Antibody Fv design against 50S ribosomal protein L17

The target is 50S ribosomal protein L17 from the Parcubacteria group: MPYNAQTSKLKRARNQRRALLKSLAANMILHKKICTTETKAKSVRPFVERLISVAKKDSVASRRYAARFLPKNVVTALHTVAAGYHERKGGYTRIVKTISRRRDNTRMAFIEFI

The starting Fv, with each chain numbered sequentially, is: VH: QVQLQESGPGLVKPSETLSLTCTVSGFSASDYSLHWVRQAPGKGLEWLGVILPSGYTDYNTPFTSRLTISVDTSKNQFSLKLSSVTAADTAVYYCARLYDHYFLHWGQGTLVTVSS VL: EIVLTQSPDFQSVTPKEKVTITCRASQSVNNWLHWYQQKPDQSPKLLIKHATTLQSGIPSRFSGSGSGTDFTLTINSLEAEDAATYYCQQHFNYPLTFGQGTKLEIK

The predicted pose of the binder on its target:
Amino acid sequence: MPYNAQTSKLKRARNQRRALLKSLAANMILHKKICTTETKAKSVRPFVERLISVAKKDSVASRRYAARFLPKNVVTALHTVAAGYHERKGGYTRIVKTISRRRDNTRMAFIEFI
Amino acid sequence: QVQLQESGPGLVKPSETLSLTCTVSGFSASDYSLHWVRQAPGKGLEWLGVILPSGYTDYNTPFTSRLTISVDTSKNQFSLKLSSVTAADTAVYYCARLYDHYFLHWGQGTLVTVSS
Amino acid sequence: EIVLTQSPDFQSVTPKEKVTITCRASQSVNNWLHWYQQKPDQSPKLLIKHATTLQSGIPSRFSGSGSGTDFTLTINSLEAEDAATYYCQQHFNYPLTFGQGTKLEIK
Repeated sequence: MPYNAQTSKLKRARNQRRALLKSLAANMILHKKICTTETKAKSVRPFVERLISVAKKDSVASRRYAARFLPKNVVTALHTVAAGYHERKGGYTRIVKTISRRRDNTRMAFIEFI
Repeated sequence: QVQLQESGPGLVKPSETLSLTCTVSGFSASDYSLHWVRQAPGKGLEWLGVILPSGYTDYNTPFTSRLTISVDTSKNQFSLKLSSVTAADTAVYYCARLYDHYFLHWGQGTLVTVSS
Repeated sequence: EIVLTQSPDFQSVTPKEKVTITCRASQSVNNWLHWYQQKPDQSPKLLIKHATTLQSGIPSRFSGSGSGTDFTLTINSLEAEDAATYYCQQHFNYPLTFGQGTKLEIK
């Protein structure tokens, strides 16, 4: 079979992006607020919102689902955060743009739990 | 309507175990976390711990060796046990439920006195 | 553990005056800080949720401000029924903690 270097590059990039999203979500769950690029904040938001929605019904199944993406200590923290949102139906996070910019003029934002 | 009611003995001897029940209505004990908070006479509020729907518990550091929080979902009841009590454990004990990370519903509290 | 320090511990206040109570957190709690009122022999009652949002049924003379580490509860025109002890509380991290309380009395 001919080797395809382009296919290996795309797989590696996809894996790196998934690892970034997991790390951002974990940090957000532990700290309730993170500062990152606006693009990264927008990318991680739907993932964090989904994690909270599943974790609101605390069960073996919800913890197993979260464990696919998060370390054990973060799975515990996720369910603690979710337990406070039993009455809320979505919209657990917000993105607030900052005036801060990186050297390359990249726009920064906070993403935080409400 | 959500209601919480603490019950148990008002007097406990030193070195024995303080045992309280929180009976809840208007929600299922299997679906919500429950917190215990106490207040010594003339003192402030002190968080004791929480039990989550899965049975996971988290206790305030001074109580980790003495405190047990449990749930009986069939009776819609939560329980608190505090072992090896002293006069310092004399307090009004509350159960409370969170909404959006704040305590909206509290029980009326029950005074427990630790005395010979 | 996040320590909440209220100031003052005690205040005697004339009716109709403005009262300001502060709460300082040992680290940021974002807006996960809530204010409760407690009258003698009663359970705590929620006044302000998420630092600034007035709870339903609470008089508009109560307001909250701040975020991060520095928070303020304001009673704009004190009434006799406001004589009580006031607590701030954070739910940013476990263990959950309360401020030590601020007792208000009416002169």

All structures and binding changes described here are computed, not measured.

Following heavy-chain Ser33→Tyr, Ser54→Arg and Tyr56→Glu with light-chain Asn31→Gln, the Fv is predicted to bind far more weakly. In the starting design, heavy-chain Ser54 hydrogen bonds to target Asp58 through both backbone and side chain, and heavy-chain Tyr56 rests on target Thr76. The other two positions only graze the target. The variant cannot be placed reliably, so its contacts are unknown, though arginine may be too long to replace serine beside Asp58. The starting design stays.

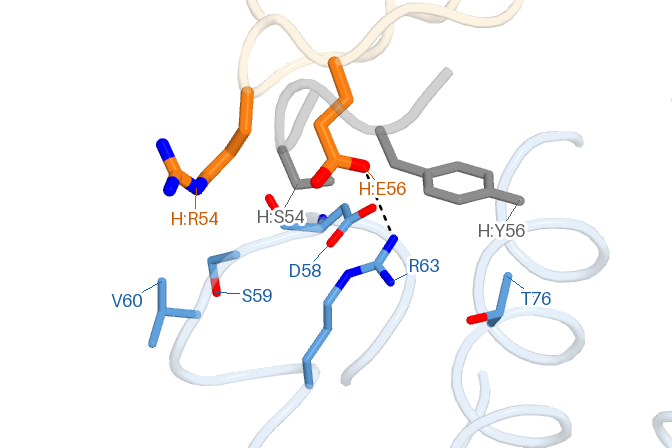
Heavy-chain Ser54→Arg and Tyr56→Glu near target Asp58, Arg63 and Thr76, with old side chains gray, new ones orange and target residues blue. In every panel, a dashed line is a polar contact in that particular model; the discussion ignores those that don't recur across predictions.

The variant with heavy-chain Tyr56→Phe and Asp100→Gly plus light-chain Asn30→Val and Tyr94→Leu, set against the starting design, is a stronger predicted binder. The heavy-chain ring at 56 moves from target Thr76 to Arg63, while Gly100 gives up a salt bridge to target Arg88 and a backbone hydrogen bond to target Gly84. Light-chain Val30 still lies against target Lys33, and Leu94 only brushes target Thr80. Elsewhere, heavy-chain Tyr32 gains a hydrogen bond to target His86, and light-chain Asn93 loses one to target Lys32. Less polar side chains may suit the hydrocarbon stems of arginine and lysine, but no single substitution can be credited. All four are carried forward.

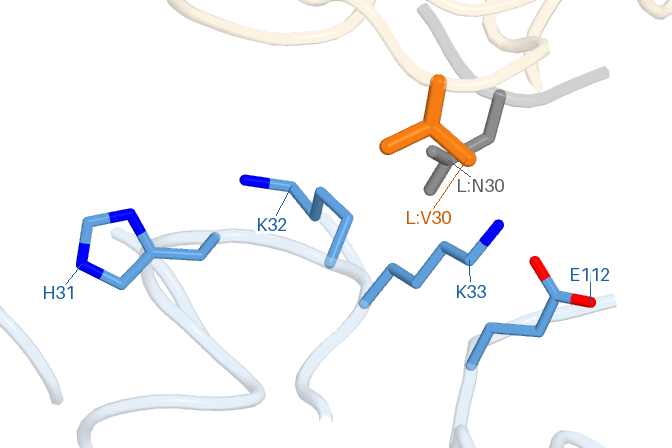
Light-chain Asn30→Val beside target His31, Lys32 and Lys33.

What is modeled next is heavy-chain His101→Val, and it appears to impair binding severely. The histidine hydrogen bonds to the backbone of target Val81 and lies against Gly84 and Tyr85 in the same helix. Valine is shorter and has no polar side-chain atom, which may explain why the variant has no dependable pose. His101 stays.

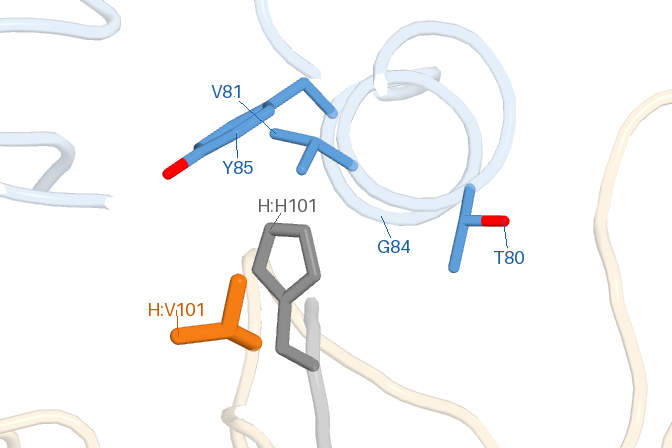
Heavy-chain His101→Val beside target Val81, Gly84 and Tyr85.

Per the model, heavy-chain Leu98→Met, Tyr99→Arg and Gly100→Asp with light-chain Phe92→Tyr appear to compromise binding. Heavy-chain Met98 reaches target Gly84, and Arg99 and Asp100 form salt bridges with target Glu87 and Arg88, respectively. Light-chain Tyr92 adds a hydrogen bond to the backbone of target His31. However, heavy-chain Tyr32 loses its hydrogen bonds to target His86 and Glu87, and heavy-chain Pro53 leaves target Asp58. The local gains may come at the expense of neighboring loops, and the set is dropped.

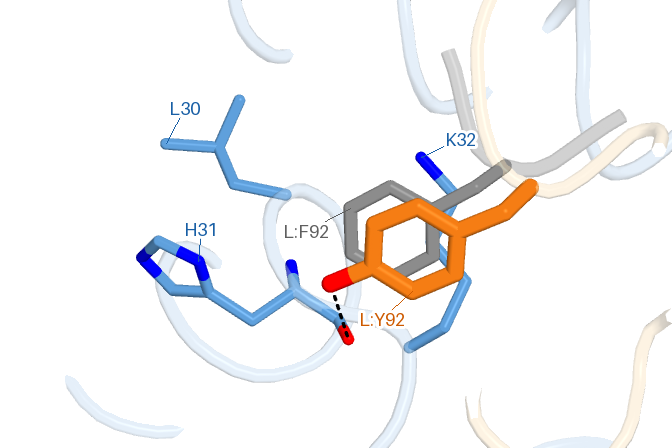
Light-chain Phe92→Tyr beside target Leu30, His31 and Lys32.

With heavy-chain Leu98→Asn in place, the binder is predicted to outperform the best design so far. Leucine makes no consistent contact with the target, and asparagine only skims target Ala83 and Gly84, so the contacts do not explain the gain. A small polar residue may better suit the loop's shape. Asn98 is carried forward.

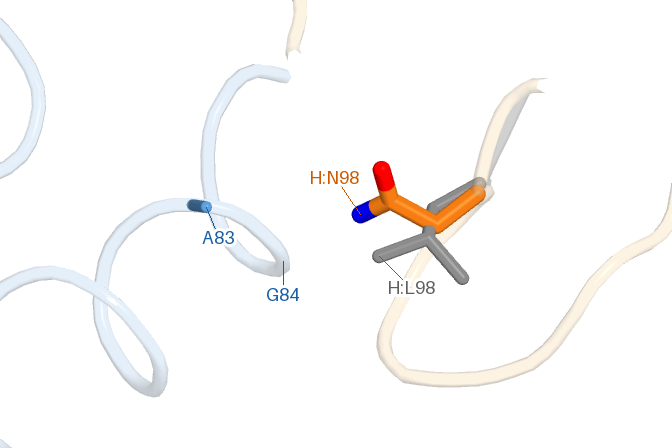
Heavy-chain Leu98→Asn near target Ala83 and Gly84.

Following heavy-chain Asp31→Leu, Ser33→Leu and Phe56→Asp with light-chain Phe92→Glu, the Fv is expected to bind far more weakly. Beforehand, heavy-chain Asp31 rests on target His86, heavy-chain Phe56 on target Arg63, and light-chain Phe92 on target His31 and Lys32. No reliable complex emerges afterward. Acids might seem good partners for these basic patches, but they cannot supply a ring's flat surface, which is one possible reason for the loss. None of the four is kept.

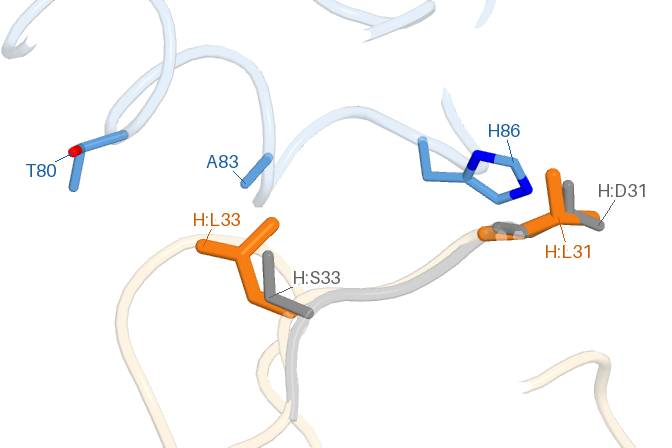
Heavy-chain Ser33→Leu and Asp31→Leu, overlaid on the earlier design's pose, near target Thr80, Ala83 and His86.

The light-chain Phe92→Trp variant, set against the best design so far, is a weaker predicted binder. The backbone hydrogen bond to target Lys32 survives, but the ring shifts from target His31 and Lys32 to Lys32 and Lys33. Light-chain Trp32 also loses target Val81 and heavy-chain Ser54 loses target Ser59, although heavy-chain Gly100 gains a backbone bond to target Gly84. The larger ring seems to alter how the Fv sits, and Phe92 stays.

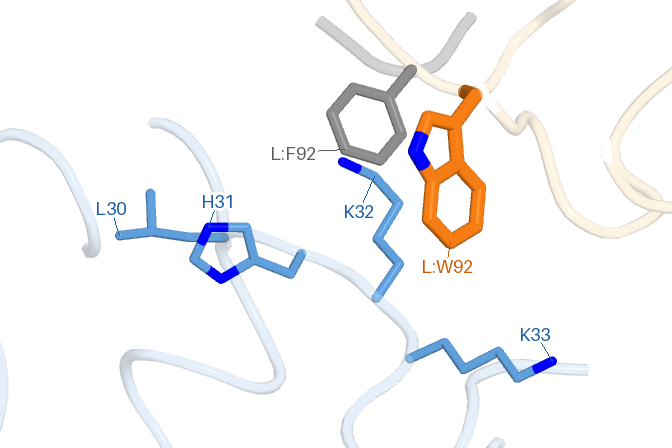
Light-chain Phe92→Trp beside target His31, Lys32 and Lys33.

What is modeled here is heavy-chain Tyr32→Ile, Phe56→Tyr, Gly100→Leu and His101→Phe, and the combination appears to impair binding greatly. Phe101 covers the same target residues as histidine but cannot hydrogen bond to target Val81. Ile32 loses the bond to target Glu87, Tyr56 only grazes target Arg63, and heavy-chain Pro53 and Ser54 lose contacts with target Asp58 and Ser59. Leu100 gains a backbone bond to target Gly84 and contact with target Tyr85, apparently too little to compensate. The set is dropped.

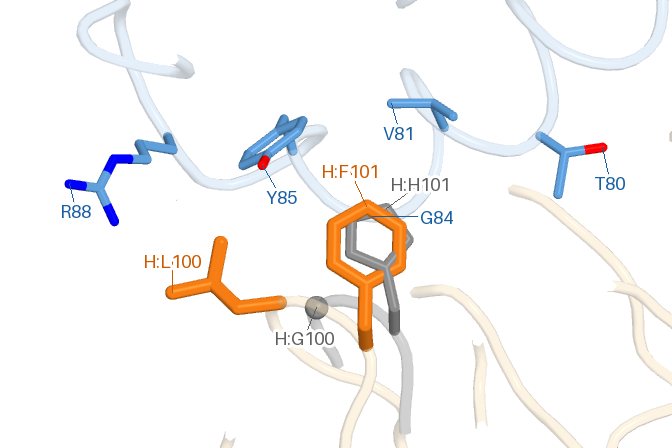
Heavy-chain His101→Phe and Gly100→Leu near target Val81, Gly84, Tyr85 and Arg88.

Per the calculation, heavy-chain Tyr99→Asn and Gly100→Val appear to compromise binding. Tyr99 both lies against target Glu87 and hydrogen bonds to it, whereas the shorter asparagine merely brushes target Gly84. Val100 picks up target Tyr85, but heavy-chain Pro53 and Ser54 again loosen their hold on target Asp58 and Ser59. Either substitution could be responsible, and neither is kept.

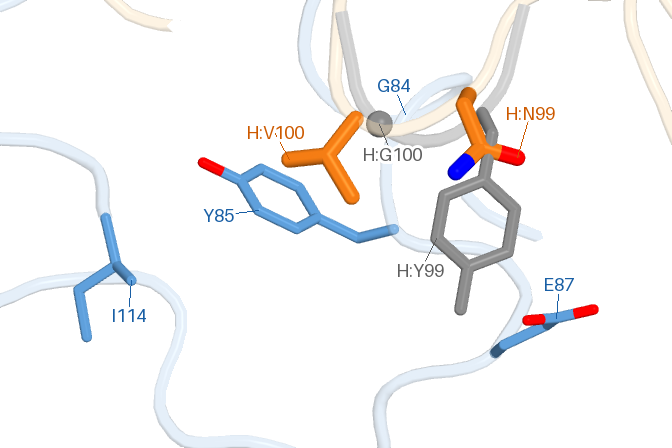
Heavy-chain Gly100→Val and Tyr99→Asn near target Gly84, Tyr85 and Glu87.

With light-chain Phe92→Gln in place, the binder is predicted to fall far short of the best design so far. Glutamine keeps the contacts with target Lys32 and adds a hydrogen bond to the backbone of target His31, but no longer packs against that histidine. Tryptophan also loses this packing, which suggests that a ring seated on His31 is worth more than an extra polar contact. Phe92 stays.

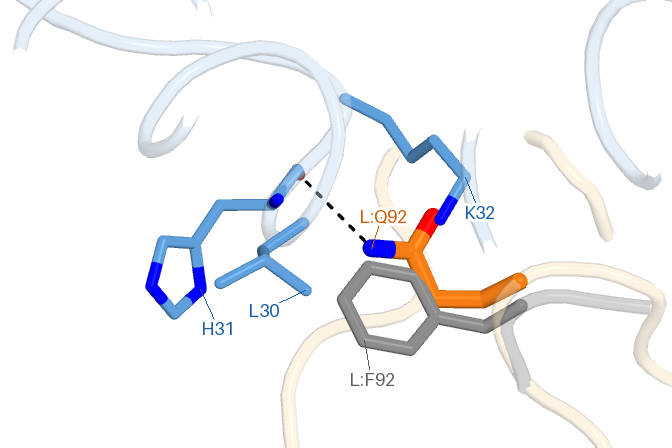
Light-chain Phe92→Gln beside target Leu30, His31 and Lys32.

Following heavy-chain His101→Leu, the Fv is predicted to bind far more weakly. Leucine is closer to histidine in size than valine is, yet this variant also lacks a trustworthy pose. The site along target Val81, Gly84 and Tyr85 probably needs a flat ring that can also donate a hydrogen bond, a combination that valine, phenylalanine and leucine all lack. His101 stays.

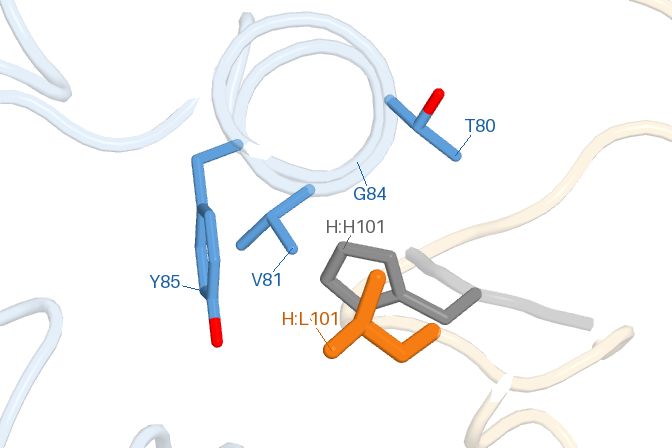
Heavy-chain His101→Leu beside target Val81, Gly84 and Tyr85.

The heavy-chain Leu52→Tyr variant, set against the best design so far, is a roughly equivalent binder in the model. Leucine sits against target Asp58 and His79, while tyrosine instead hydrogen bonds to target Thr80. This looks like an even trade of packing for a polar contact, and the substitution is not carried forward.

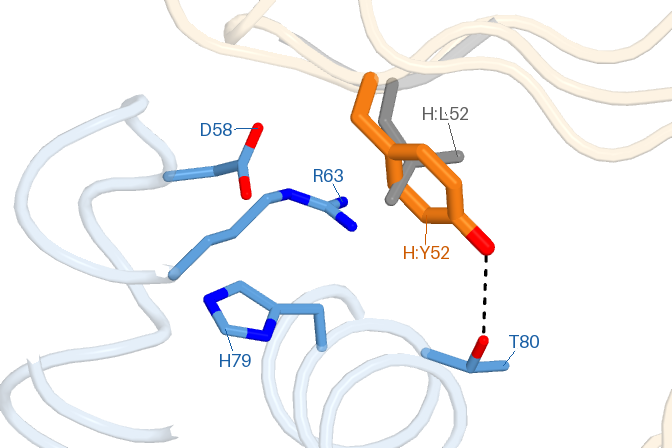
Heavy-chain Leu52→Tyr near target Asp58, His79 and Thr80.

What is modeled in this design is light-chain Trp32→Val, and it appears to impair binding severely. The tryptophan spans target Lys32 and Val81, linking a loop to the helix that heavy-chain His101 engages. Valine is probably too small to bridge them, and the variant cannot be positioned with confidence. Trp32 stays.

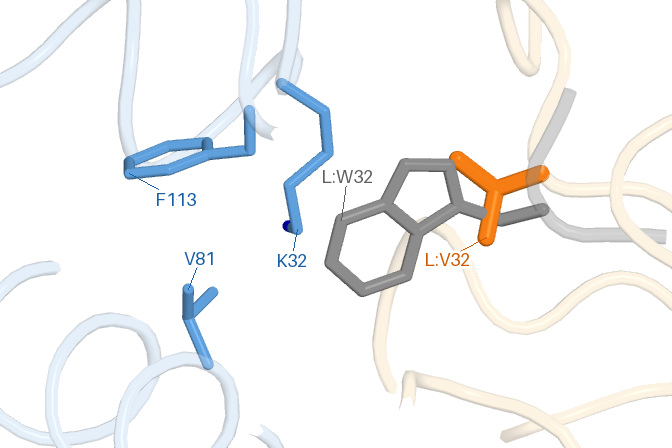
Light-chain Trp32→Val near target Lys32, Val81 and Phe113.

Per the model, heavy-chain Tyr32→Asn and Leu52→Phe appear to boost binding. Asn32 gives up tyrosine's hydrogen bond to target Glu87 and only skims target His86. Phe52 exchanges target Asp58 and His79 for Thr80 and Ala83, and heavy-chain Gly100 gains a backbone hydrogen bond to target Gly84. A nonpolar ring plausibly suits the methyl groups of threonine and alanine, though the two substitutions are not tested separately. Both are carried forward.

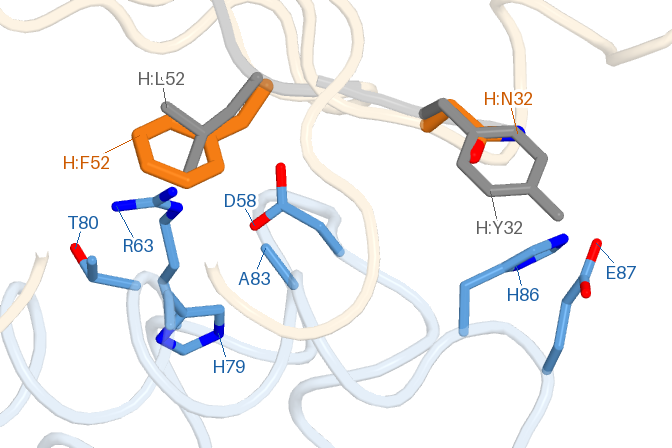
Heavy-chain Leu52→Phe and Tyr32→Asn near target Thr80, Ala83, His86 and Glu87.

With heavy-chain Ser33→Asn and Tyr99→Met in place, the binder is predicted to underperform the best design so far. Asn33, like serine, only grazes target Ala83. Met99 has neither ring nor hydroxyl and retains just a faint contact with target Glu87. Heavy-chain Asp31, Phe52 and Ser54 also lose contacts with target His86, Thr80 and Asp58, respectively, so the cost may be spread across the interface. Both substitutions are dropped.

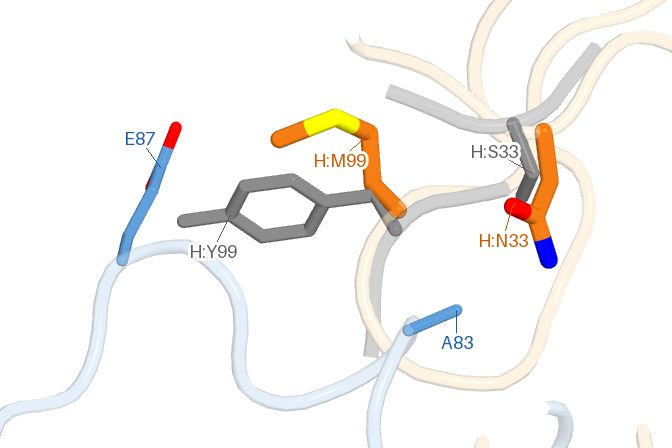
Heavy-chain Tyr99→Met and Ser33→Asn near target Ala83 and Glu87.

Following heavy-chain Tyr99→Arg and Gly100→Asp with light-chain Val30→Asn and Trp32→Tyr, the Fv is expected to bind far more weakly. Heavy-chain Arg99 replaces tyrosine's contacts at target Glu87 with a salt bridge, and Asp100 keeps the backbone bond to target Gly84. Light-chain Asn30 trades packing on target Lys33 for a hydrogen bond to the backbone of target His31. Light-chain Tyr32 holds target Lys32 but no longer reaches Val81 or Phe113. That lost coverage is a plausible contributor, given the result with valine there. The set is dropped.

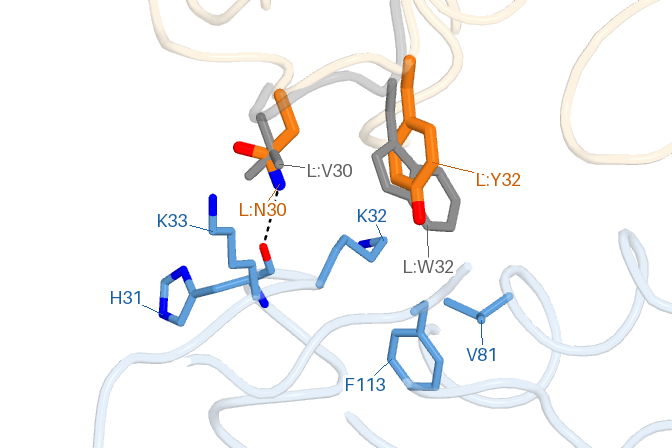
Light-chain Trp32→Tyr and Val30→Asn near target His31, Lys32, Lys33, Val81 and Phe113.

The best design overall carries heavy-chain Tyr32→Asn, Leu52→Phe, Tyr56→Phe, Leu98→Asn and Asp100→Gly with light-chain Asn30→Val and Tyr94→Leu. It is predicted to bind far more strongly than the starting Fv, and its interface is modeled with confidence.

Its sequence is: VH: QVQLQESGPGLVKPSETLSLTCTVSGFSASDNSLHWVRQAPGKGLEWLGVIFPSGFTDYNTPFTSRLTISVDTSKNQFSLKLSSVTAADTAVYYCARNYGHYFLHWGQGTLVTVSS VL: EIVLTQSPDFQSVTPKEKVTITCRASQSVVNWLHWYQQKPDQSPKLLIKHATTLQSGIPSRFSGSGSGTDFTLTINSLEAEDAATYYCQQHFNLPLTFGQGTKLEIK

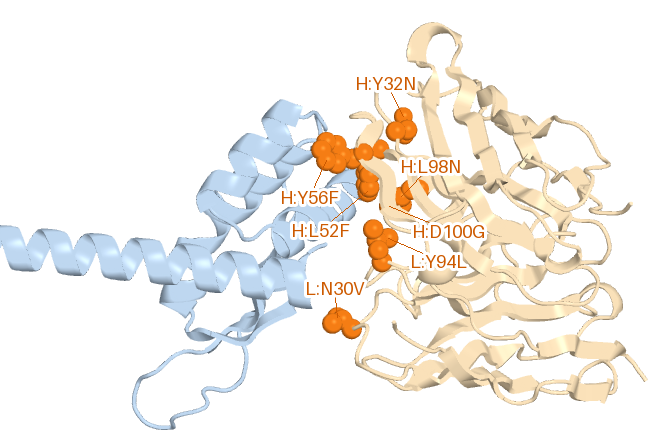
The whole final complex, with the target pale blue, the binder pale orange and side chains that differ from the start as orange spheres.

Against this target, the predictions favor rings fitted along the target surface from Thr80 to Glu87 and around target His31 and Lys32. Single substitutions give the clearest evidence at three positions. Heavy-chain 101 favors histidine, which lies on the helix and hydrogen bonds to the backbone of target Val81. Light-chain 32 favors tryptophan, broad enough to cover target Lys32, Val81 and Phe113. Light-chain 92 favors phenylalanine against target His31, over either a larger ring or a polar amide. Asparagine is also preferred to leucine at heavy-chain 98, despite making little contact.

Less certainly, since the evidence comes from combined substitutions, the predictions favor heavy-chain Tyr99 on target Glu87, heavy-chain Phe52 on target Thr80 and Ala83, heavy-chain Phe56 on target Arg63, and light-chain Val30 on target Lys33. They also favor small residues at heavy-chain Ser54 and Gly100, whose backbones bond to target Asp58 and Gly84. They argue against shrinking the central rings, exchanging them for charged side chains, or adding a local salt bridge or hydrogen bond at the cost of contacts elsewhere.